User: How can a nanobody grip a site that mixes greasy helical surface, polar loops and a strand lined with glutamates? The target is a bacterial insulinase family protein.

Target sequence: MKFARTIRFDKSDLNIFPVAAEEGELALVGTFSFSNIQSQDLKGKVKQAFSNGFIGCSSFGYSTLVSLVKVNEDDLIKLKHNVGQYFIEHYGAPSKAIAEKAASEEINFMSDLCKDHELGSLLSVSREWSEEGIKERFRTLPKAESCAEQKIWTVVDED

Starting nanobody: EVQLVESGGGLVQPGGSLTLSCAASGFSFFLRKMAWYRQAPGKKRELVAGIVSIGTADYMDSVKGRFTISRDNAKNSVYLQMNSLRAEDTAVYYCATKHHSGNSSVRVWGQGTLVTVSS

Predicted starting complex, target first:
């Protein structure tokens, strides 16, 4: 099934986010991570994370980019448990069952986002506050890595 | 479906107290900032108090020290304790949260509960 992992092409994330994700972490959209921010705190690296960050689910740091990858169901089961524990520890989830249900909803949102895009595609996010809430926009970027990866295998598979 | 149901409104004399309650369902309550808004006759709806997932609260200036917002994540409930009520606090009070739908967030409101402060 399609999902996303963090990716970076340079070290800029290390300089712009409070905590940068490593490459290759299973990723979520991560809008929940801004639920505790007060308006006076939305500045500097925190504002950048809000504006342009996906969350990596090993570090719970931020990445400007994710790539579409294949994952198996065991990967997503482990992700659910890990994100659920994070909700207990950092967001006041009242039980494991409630935390894991919320984790499944976040995983499903990311999975649904990924269904509309090709493997190897790069995604970015932009967020802004509005009076109605948070607005998110997702964009596909040029497929530098997907083109490179497919060249090798495309030569083999020509009819 | 997302639902918010307010209760606890009523008629009270100046200087009195009320506790408003809001029961939430259909979303991961513990992840969401919750808020109370109010709307007096002929006025725009205004933010009264907000509370984030971990319990940190903020208030409009005119209610600081008189109103207390709180939440119980196990009961999916948010509360507004209103003390030292004044005539200008008369309004319909609404519980609210922001619900994420697709690429946009949509604010969700309850039905409201009427608070009347009158001698």
């Amino acid at each position: 099934m399609k999902f996303a992992r963090t990716i970076r092409f340079d070290k800029s994330d290390l300089n712009i986010f409070p905590v940068a994700a490593e490459e290759g972490e299973l990723a979520l959209v991560g809008t929940f991570s801004f639920s505790n921010i007060q308006s006076q705190d939305l500045k500097g690296k925190v504002k950048q994370a809000f504006s342009n960050g996906f969350i990596g689910c090993s570090s719970f740091g931020y990445s400007t980019l994710v790539s579409l990858v294949k994952v198996n169901e065991d990967d997503l089961i482990k992700l659910k448990h890990n994100v659920g524990q994070y909700f207990i520890e950092h967001y006041g989830a009242p039980s494991k069952a409630i935390a894991e249900k919320a984790a499944s909803e976040e995983i499903n949102f990311m999975s649904d986002l990924c269904k509309d895009h090709e493997l190897g595609s790069l995604l970015s996010v932009s967020r802004e506050w509005s009076e109605e809430g948070i607005k998110e926009r997702f964009r596909t970027l040029p497929k530098a890595e997907s083109c490179a990866e497919q060249k090798i295998w495309t030569v083999v598979d020509e009819d | 479906e997302v639902q918010l149901v307010e209760s606890g409104g009523g008629l009270v004399q100046p200087g009195g107290s009320l506790t408003l309650s809001c029961a939430a369902s259909g979303f991961s309550f513990f992840l969401r900032k919750m808020a109370w808004y109010r709307q007096a006759p002929g006025k725009k709806r205004e933010l009264v108090a907000g509370i984030v997932s971990i319990g940190t609260a903020d208030y409009m200036d005119s209610v600081k020290g008189r109103f207390t917002i709180s939440r119980d994540n196990a009961k999916n409930s948010v509360y507004l304790q209103m003390n030292s009520l004044r005539a200008e606090d008369t309004a319909v009070y609404y519980c609210a949260t922001k619900h994420h739908s697709g690429n946009s967030s949509v604010r969700v409101w309850g039905q409201g509960t009427l608070v009347t402060v009158s001698s």

Expert: It has to cover nonpolar surface while finding partners for the polar groups it takes out of water. At the start, CDR1 lies against target Phe87 and Tyr91, CDR2 meets the loop holding Ser35 and Asn36, and CDR3 runs beside the strand around Ile134. Numbering is sequential along each chain, not an antibody scheme. Every structure here is modelled, and every binding outcome is predicted from those models rather than measured.

User: What does K33R do in CDR1?

Expert: Computed binding goes up, and this mutant becomes the current lead. Binder Lys33 only grazes target Ser35, whereas Arg33 rests against Gln38 and hydrogen-bonds to it. Arginine's longer reach and broad set of donors probably suit that amide. Binder Ser53 also gains contact with target Tyr91.

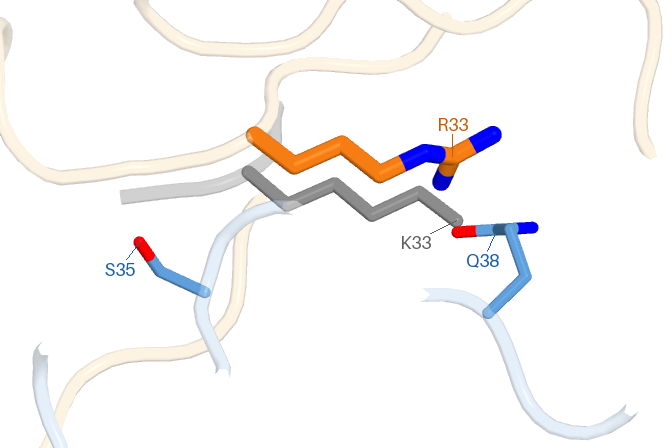
K33R beside target Ser35 and Gln38, with the old side chain gray, the new one orange and target residues blue. Here and below, any dashes link polar atoms that lie close in one sampled model; the text goes by what most predictions agree on, which may be fewer bonds.

User: And F30M, in the same loop?

Expert: Predicted binding is greatly reduced. Binder Phe30 sits among target Phe87, Tyr91, Gly92, Ala93, Pro94, Ile98 and Ala102. Methionine keeps only Phe87 and Ala93, and new contacts from binder Ser28 and Leu31 to target Ala102 do not compensate. A flexible chain seems a poor substitute for a flat ring here.

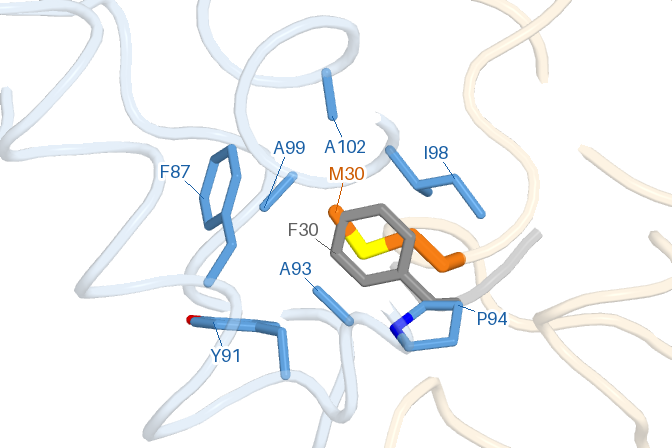
F30M among target residues including Phe87, Tyr91, Ala93 and Ile98.

User: What about F30R?

Expert: Computed binding goes down sharply. The mutant cannot be placed reliably on the target, so its contacts are unknown. Burying a charge in the largely nonpolar pocket that holds binder Phe30 would plausibly be costly.

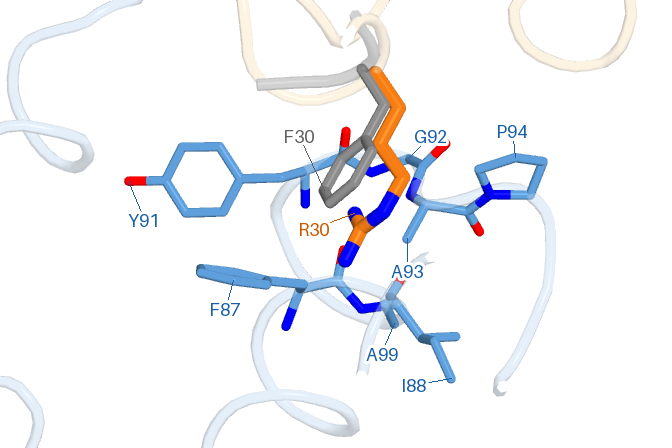
F30R laid onto the earlier design's pose, with target Phe87, Ile88, Tyr91 and Pro94.

User: How does S105Q fare in CDR3?

Expert: Predicted binding is essentially unchanged, so serine stays. Binder Ser105 hydrogen-bonds to the backbone of target Ile134 through both its backbone and its hydroxyl. Glutamine simply leans on Ile134, and binder Asn103 loses contact with target Phe138. The new packing may offset these losses.

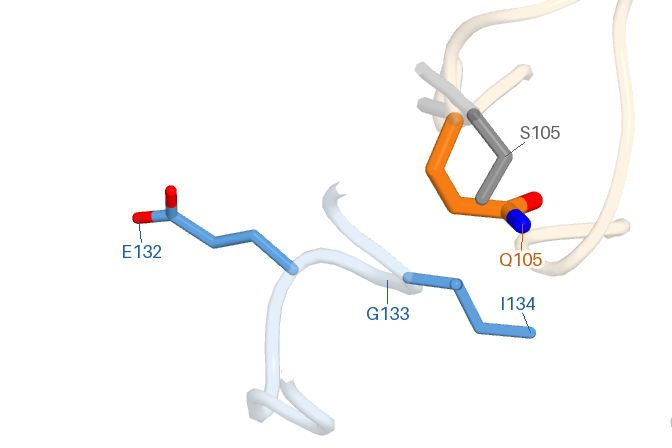
S105Q beside target Glu132, Gly133 and Ile134.

User: And S104T next door?

Expert: Computed binding stays about level, and the swap is not kept. Serine and threonine both just brush target Ile134, so the added methyl group apparently has little to do, although binder Ser105 picks up contact with target Gly133.

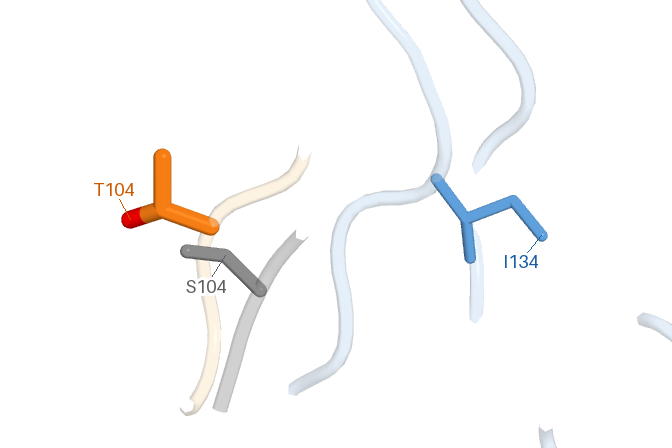
S104T beside target Ile134.

User: What happens with H100R?

Expert: Predicted binding hardly moves, and the current lead keeps histidine. Binder His100 rests on target Thr31. Arginine retains that contact, hydrogen-bonds to Thr31, reaches Phe109 and forms a salt bridge with Glu106. These richer contacts do not explain the flat result, though desolvating and ordering a long charged side chain generally has a price.

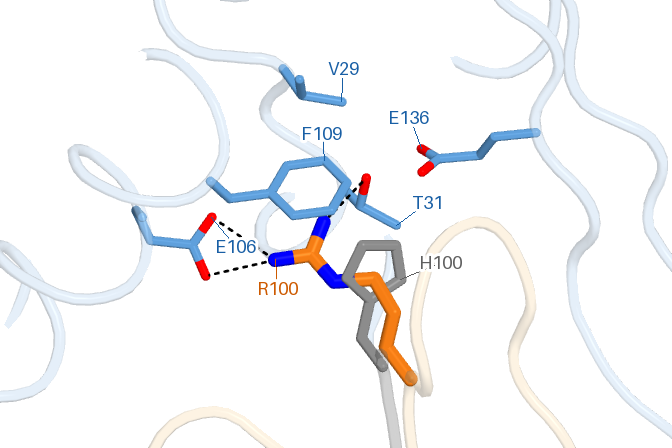
H100R with target Val29, Thr31, Glu106, Phe109 and Glu136.

User: Back in CDR1, what does F30W do?

Expert: It is predicted to impair binding severely. No trustworthy pose emerges to compare with binder Phe30's seat against target Phe87 and Tyr91. The larger indole may not fit. Taken with methionine and arginine, this suggests that the pocket selects for shape as well as hydrophobicity.

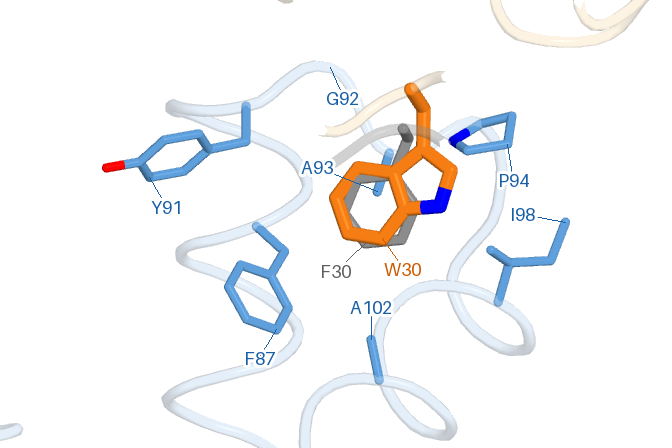
F30W among target residues including Phe87, Tyr91, Pro94 and Ile98.

User: What about S53I in CDR2?

Expert: Computed binding falls steeply. Binder Ser53 hydrogen-bonds to target Asn36 through both backbone and side chain while touching Tyr91. The mutant's placement is too uncertain to assign contacts, but isoleucine removes the hydroxyl and adds branched bulk where a small polar residue probably fits better.

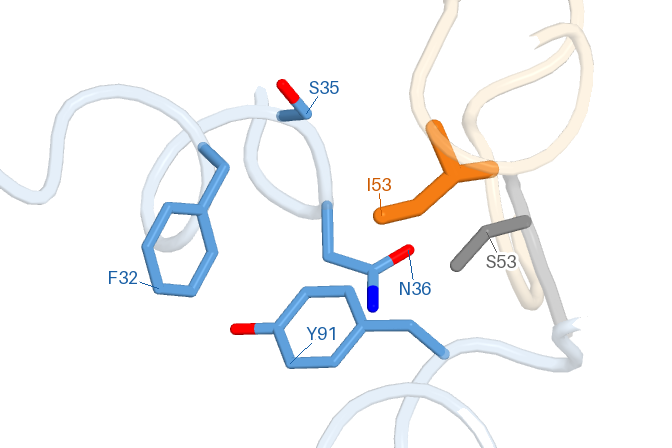
S53I with target Phe32, Ser35, Asn36 and Tyr91.

User: How does L31F compare?

Expert: Predicted binding is reduced. In CDR1, leucine and phenylalanine both contact target Phe32, Phe87 and Tyr91, but the mutant loses this position's backbone hydrogen bond to target Ser35. Accommodating the ring may shift the binder's main chain.

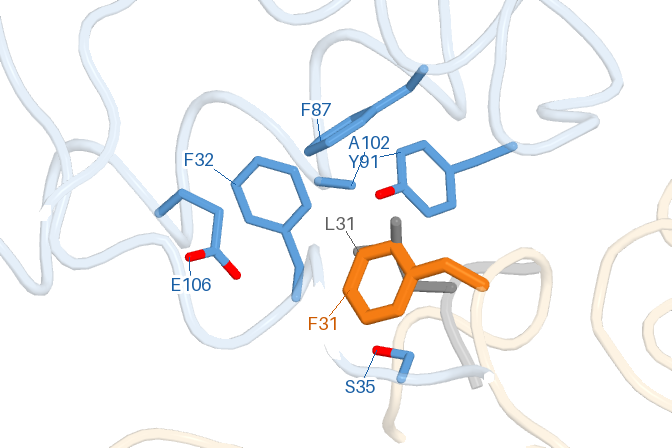
L31F near target Phe32, Ser35, Phe87 and Tyr91.

User: What comes of S53K+V106Y+R107H?

Expert: Computed binding goes far down. Binder Lys53 makes no lasting contact, giving up serine's bonds to target Asn36. In CDR3, Tyr106 gains a backbone bond to target Glu132 that valine lacks, while His107 loses the one arginine makes. The bond from binder Arg33 to target Gln38 also disappears, as does binder His100's contact with target Thr31. Losing Ser53 is a plausible cause given S53I, but the swaps cannot be separated.

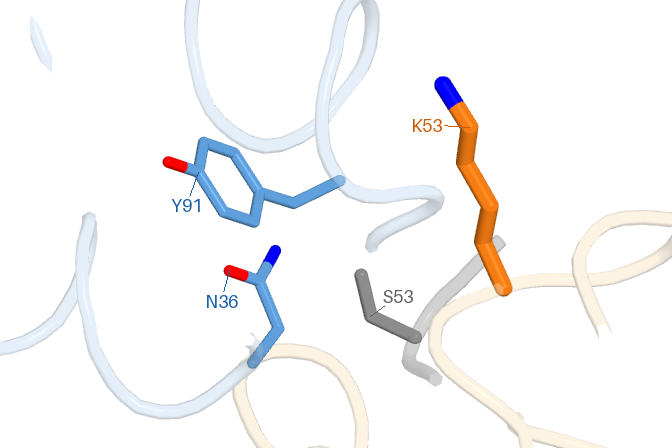
S53K beside target Asn36 and Tyr91.

User: And K98W+N103H+S104L, all in CDR3?

Expert: Predicted binding is about the same, so none is carried forward. Binder Trp98 adds target Glu132 to lysine's contact with Gly133, and binder Leu104 reaches target Lys135. Binder His103 keeps the backbone bond to target Glu136 but leaves Phe138, and the hydroxyl of binder Ser105 loses its bond to target Ile134. Gains and losses may cancel.

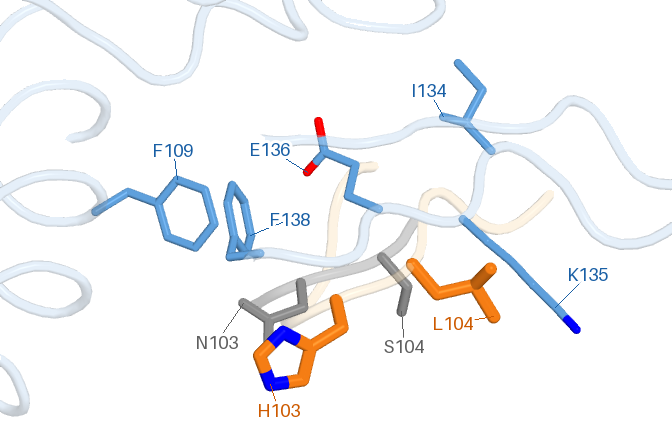
N103H+S104L with target Phe109, Ile134, Lys135, Glu136 and Phe138.

User: What does R32Y do in CDR1?

Expert: Predicted binding is greatly improved, making K33R+R32Y the current lead. Binder Arg32 has no stable partner, whereas tyrosine lies against target Ser35. New hydrogen bonds also join the backbones of binder Leu31 and Arg33 to target Asn36 and Ser35, respectively, and binder Lys98 to the backbone of target Ser130, though binder Asn103 slips from target Phe138. The ring may help seat CDR1 so that its main chain pairs with the target loop.

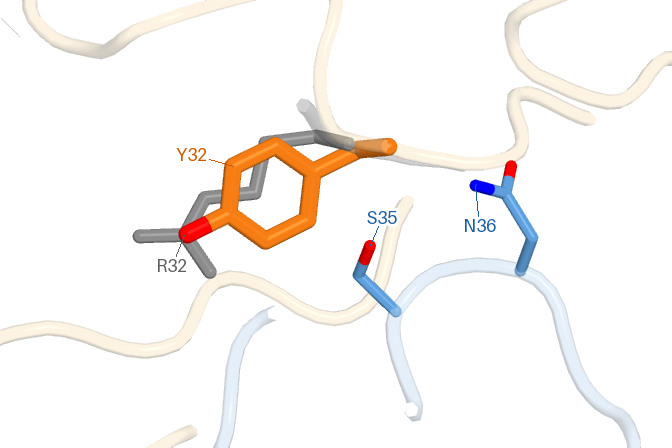
R32Y beside target Ser35 and Asn36.

User: How about V52I+I54P+N103S?

Expert: This combination is predicted to impair binding. Binder Ile52 touches target Asn36 as valine does, but Pro54 gives up isoleucine's contact with target Tyr91. Between them, Ser53 trades its side-chain bond to target Asn36 for one to the Tyr91 backbone. Binder Leu31 also loses its bond to Asn36, and Phe30 its contact with target Gly92. Binder Ser103 gains a backbone bond to target Glu136. Disruption around Asn36 may outweigh that gain, but no single swap can be blamed.

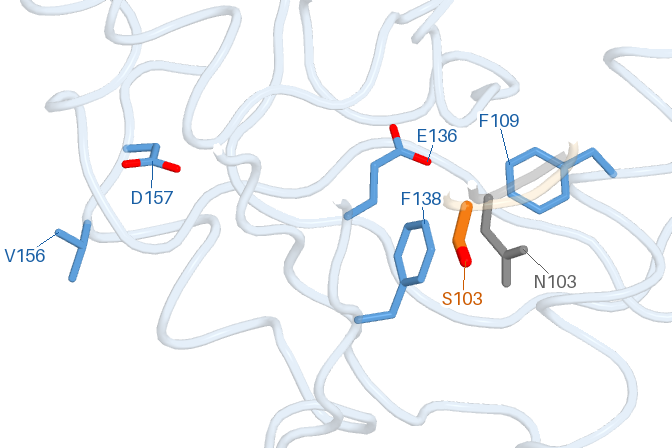
N103S near target Phe109, Glu136 and Phe138.

User: What about D58Y+H100Y+V106H?

Expert: Computed binding drops a long way. Locally, little explains it: binder Tyr58 meets target Gln38 more fully than aspartate does, Tyr100 keeps histidine's contacts with target Thr31 and Ile134, and position 106 stays marginal. However, binder Leu31 and Arg33 lose hydrogen bonds to target Asn36 and Gln38, and binder Tyr32 leaves target Ser35. The harm may therefore come indirectly through CDR1, with the responsible swap unresolved.

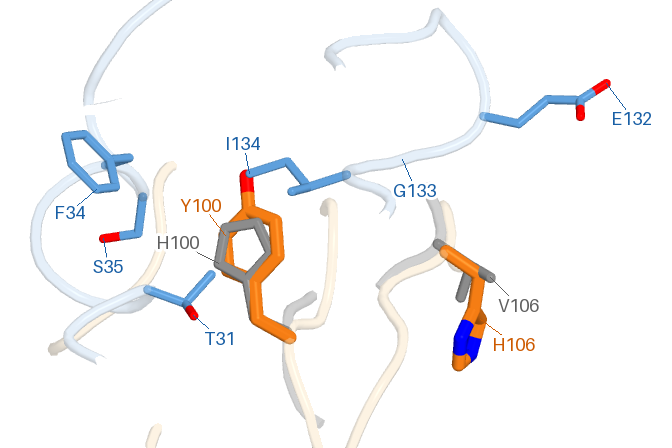
H100Y+V106H near target Thr31, Glu132, Gly133 and Ile134.

User: And R33L?

Expert: Predicted binding is reduced. Leucine keeps the backbone pairing with target Ser35 and contacts Asn36, Ile37 and Gln38, but lacks arginine's hydrogen bonds to Asn36 and Gln38. Binder Leu31 also loses its backbone bonds to that loop, and Phe30 its contact with target Gly92. Since lysine trails arginine too, neither charge nor packing alone seems sufficient.

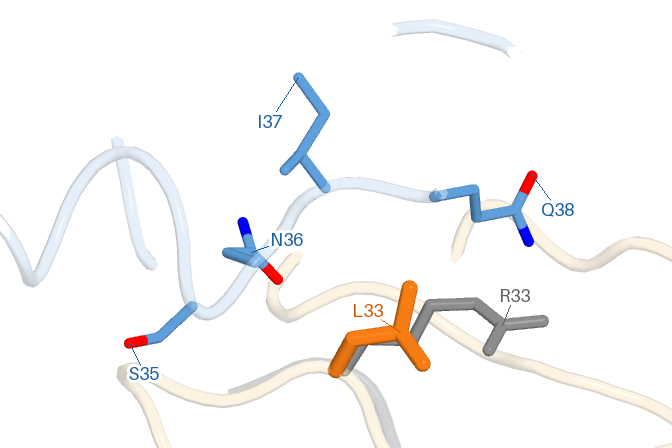
R33L beside target Ser35, Asn36, Ile37 and Gln38.

User: What does S104G do?

Expert: Computed binding holds roughly steady, and the current lead stands. Serine skims target Ile134, and glycine only skims Ile134, Lys135 and Glu136, while binder Lys98 gains contact with target Gly133. The serine side chain appears dispensable.

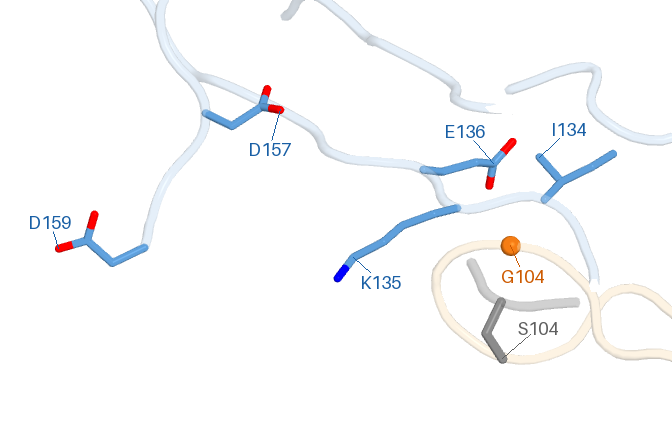
S104G near target Ile134, Lys135 and Glu136.

User: What happens with H100R+S104G+S105L?

Expert: Computed binding goes up, and all three swaps join the current lead. Binder Arg100 gives up histidine's contact with target Ile134 but hydrogen-bonds to Thr31, touches Phe109 and forms a salt bridge with Glu136. The backbone of binder Gly104 also bonds to Glu136. Binder Leu105 loses serine's hydroxyl bond yet keeps the backbone pairing with target Ile134 and spreads onto Thr31 and Ser35.

H100R alone is neutral in an earlier lead, as is S104G in the preceding one. S105L is never tested alone, so the gain could reflect leucine's packing or cooperation among the swaps.

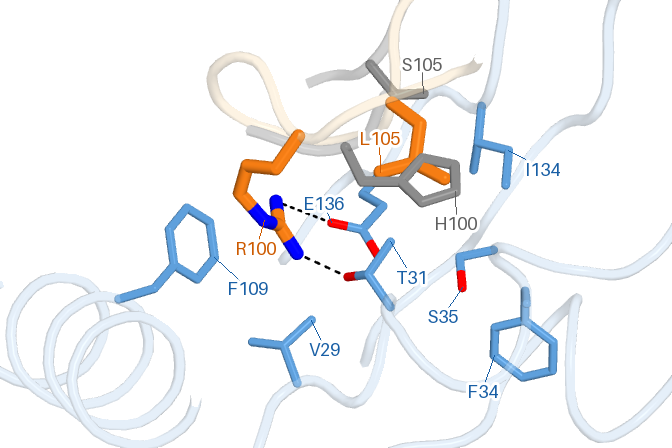
H100R+S105L near target Thr31, Ser35, Phe109, Ile134 and Glu136.

User: And G104P?

Expert: The swap is predicted to impair binding, so glycine stays. Proline contacts target Thr31, Ile134, Lys135 and Glu136, but glycine's backbone bond to Glu136 is lost, consistent with proline having no amide hydrogen. Binder Arg100 also stops packing against target Thr31 and moves its salt bridge from Glu136 to Glu106. Other residues seem tolerated at position 104 in earlier leads, so proline's unusual backbone is the likely problem.

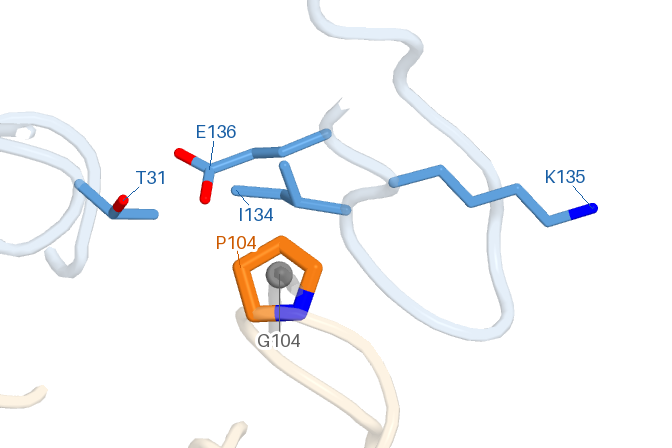
G104P with target Thr31, Ile134, Lys135 and Glu136.

User: Which design ranks highest overall?

Expert: The one carrying R32Y+K33R+H100R+S104G+S105L. Its predicted binding is far better than the starting nanobody's, and its interface is modelled with confidence.

Its sequence: EVQLVESGGGLVQPGGSLTLSCAASGFSFFLYRMAWYRQAPGKKRELVAGIVSIGTADYMDSVKGRFTISRDNAKNSVYLQMNSLRAEDTAVYYCATKHRSGNGLVRVWGQGTLVTVSS

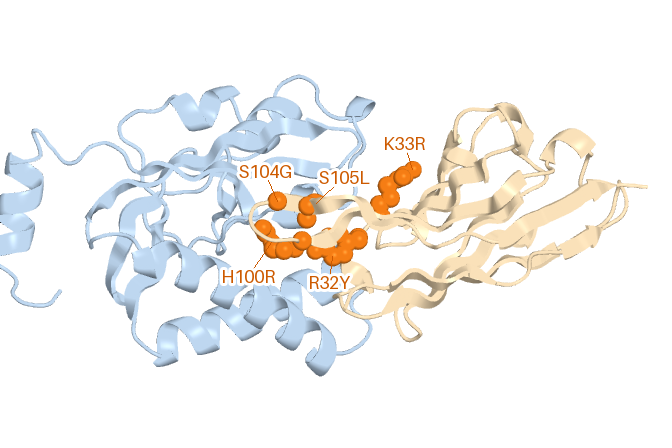
The whole final complex, with the target pale blue, the binder pale orange and side chains that differ from the start as orange spheres.

User: So what does this target want from a binder?

Expert: In CDR1, the predictions favor phenylalanine at binder position 30 and leucine at 31, against the hydrophobic surface around target Phe87 and Tyr91. For the polar loop, they favor binder Tyr32 against target Ser35, a long hydrogen-bonding Arg33 reaching target Gln38, and a small Ser53 bonding to target Asn36.

In CDR3, they favor backbone pairing with target Glu132, Ile134 and Glu136, supported by a charged Arg100, a flexible Gly104 and a nonpolar Leu105 on the binder, taken as a set.

They disfavor methionine, arginine or tryptophan at binder position 30, phenylalanine at 31, leucine at 33, bulk at 53 and proline at 104. Extra contacts alone often leave computed binding unchanged, while mutants that lose hydrogen bonds to the target loop from Ser35 to Gln38 consistently rank lower.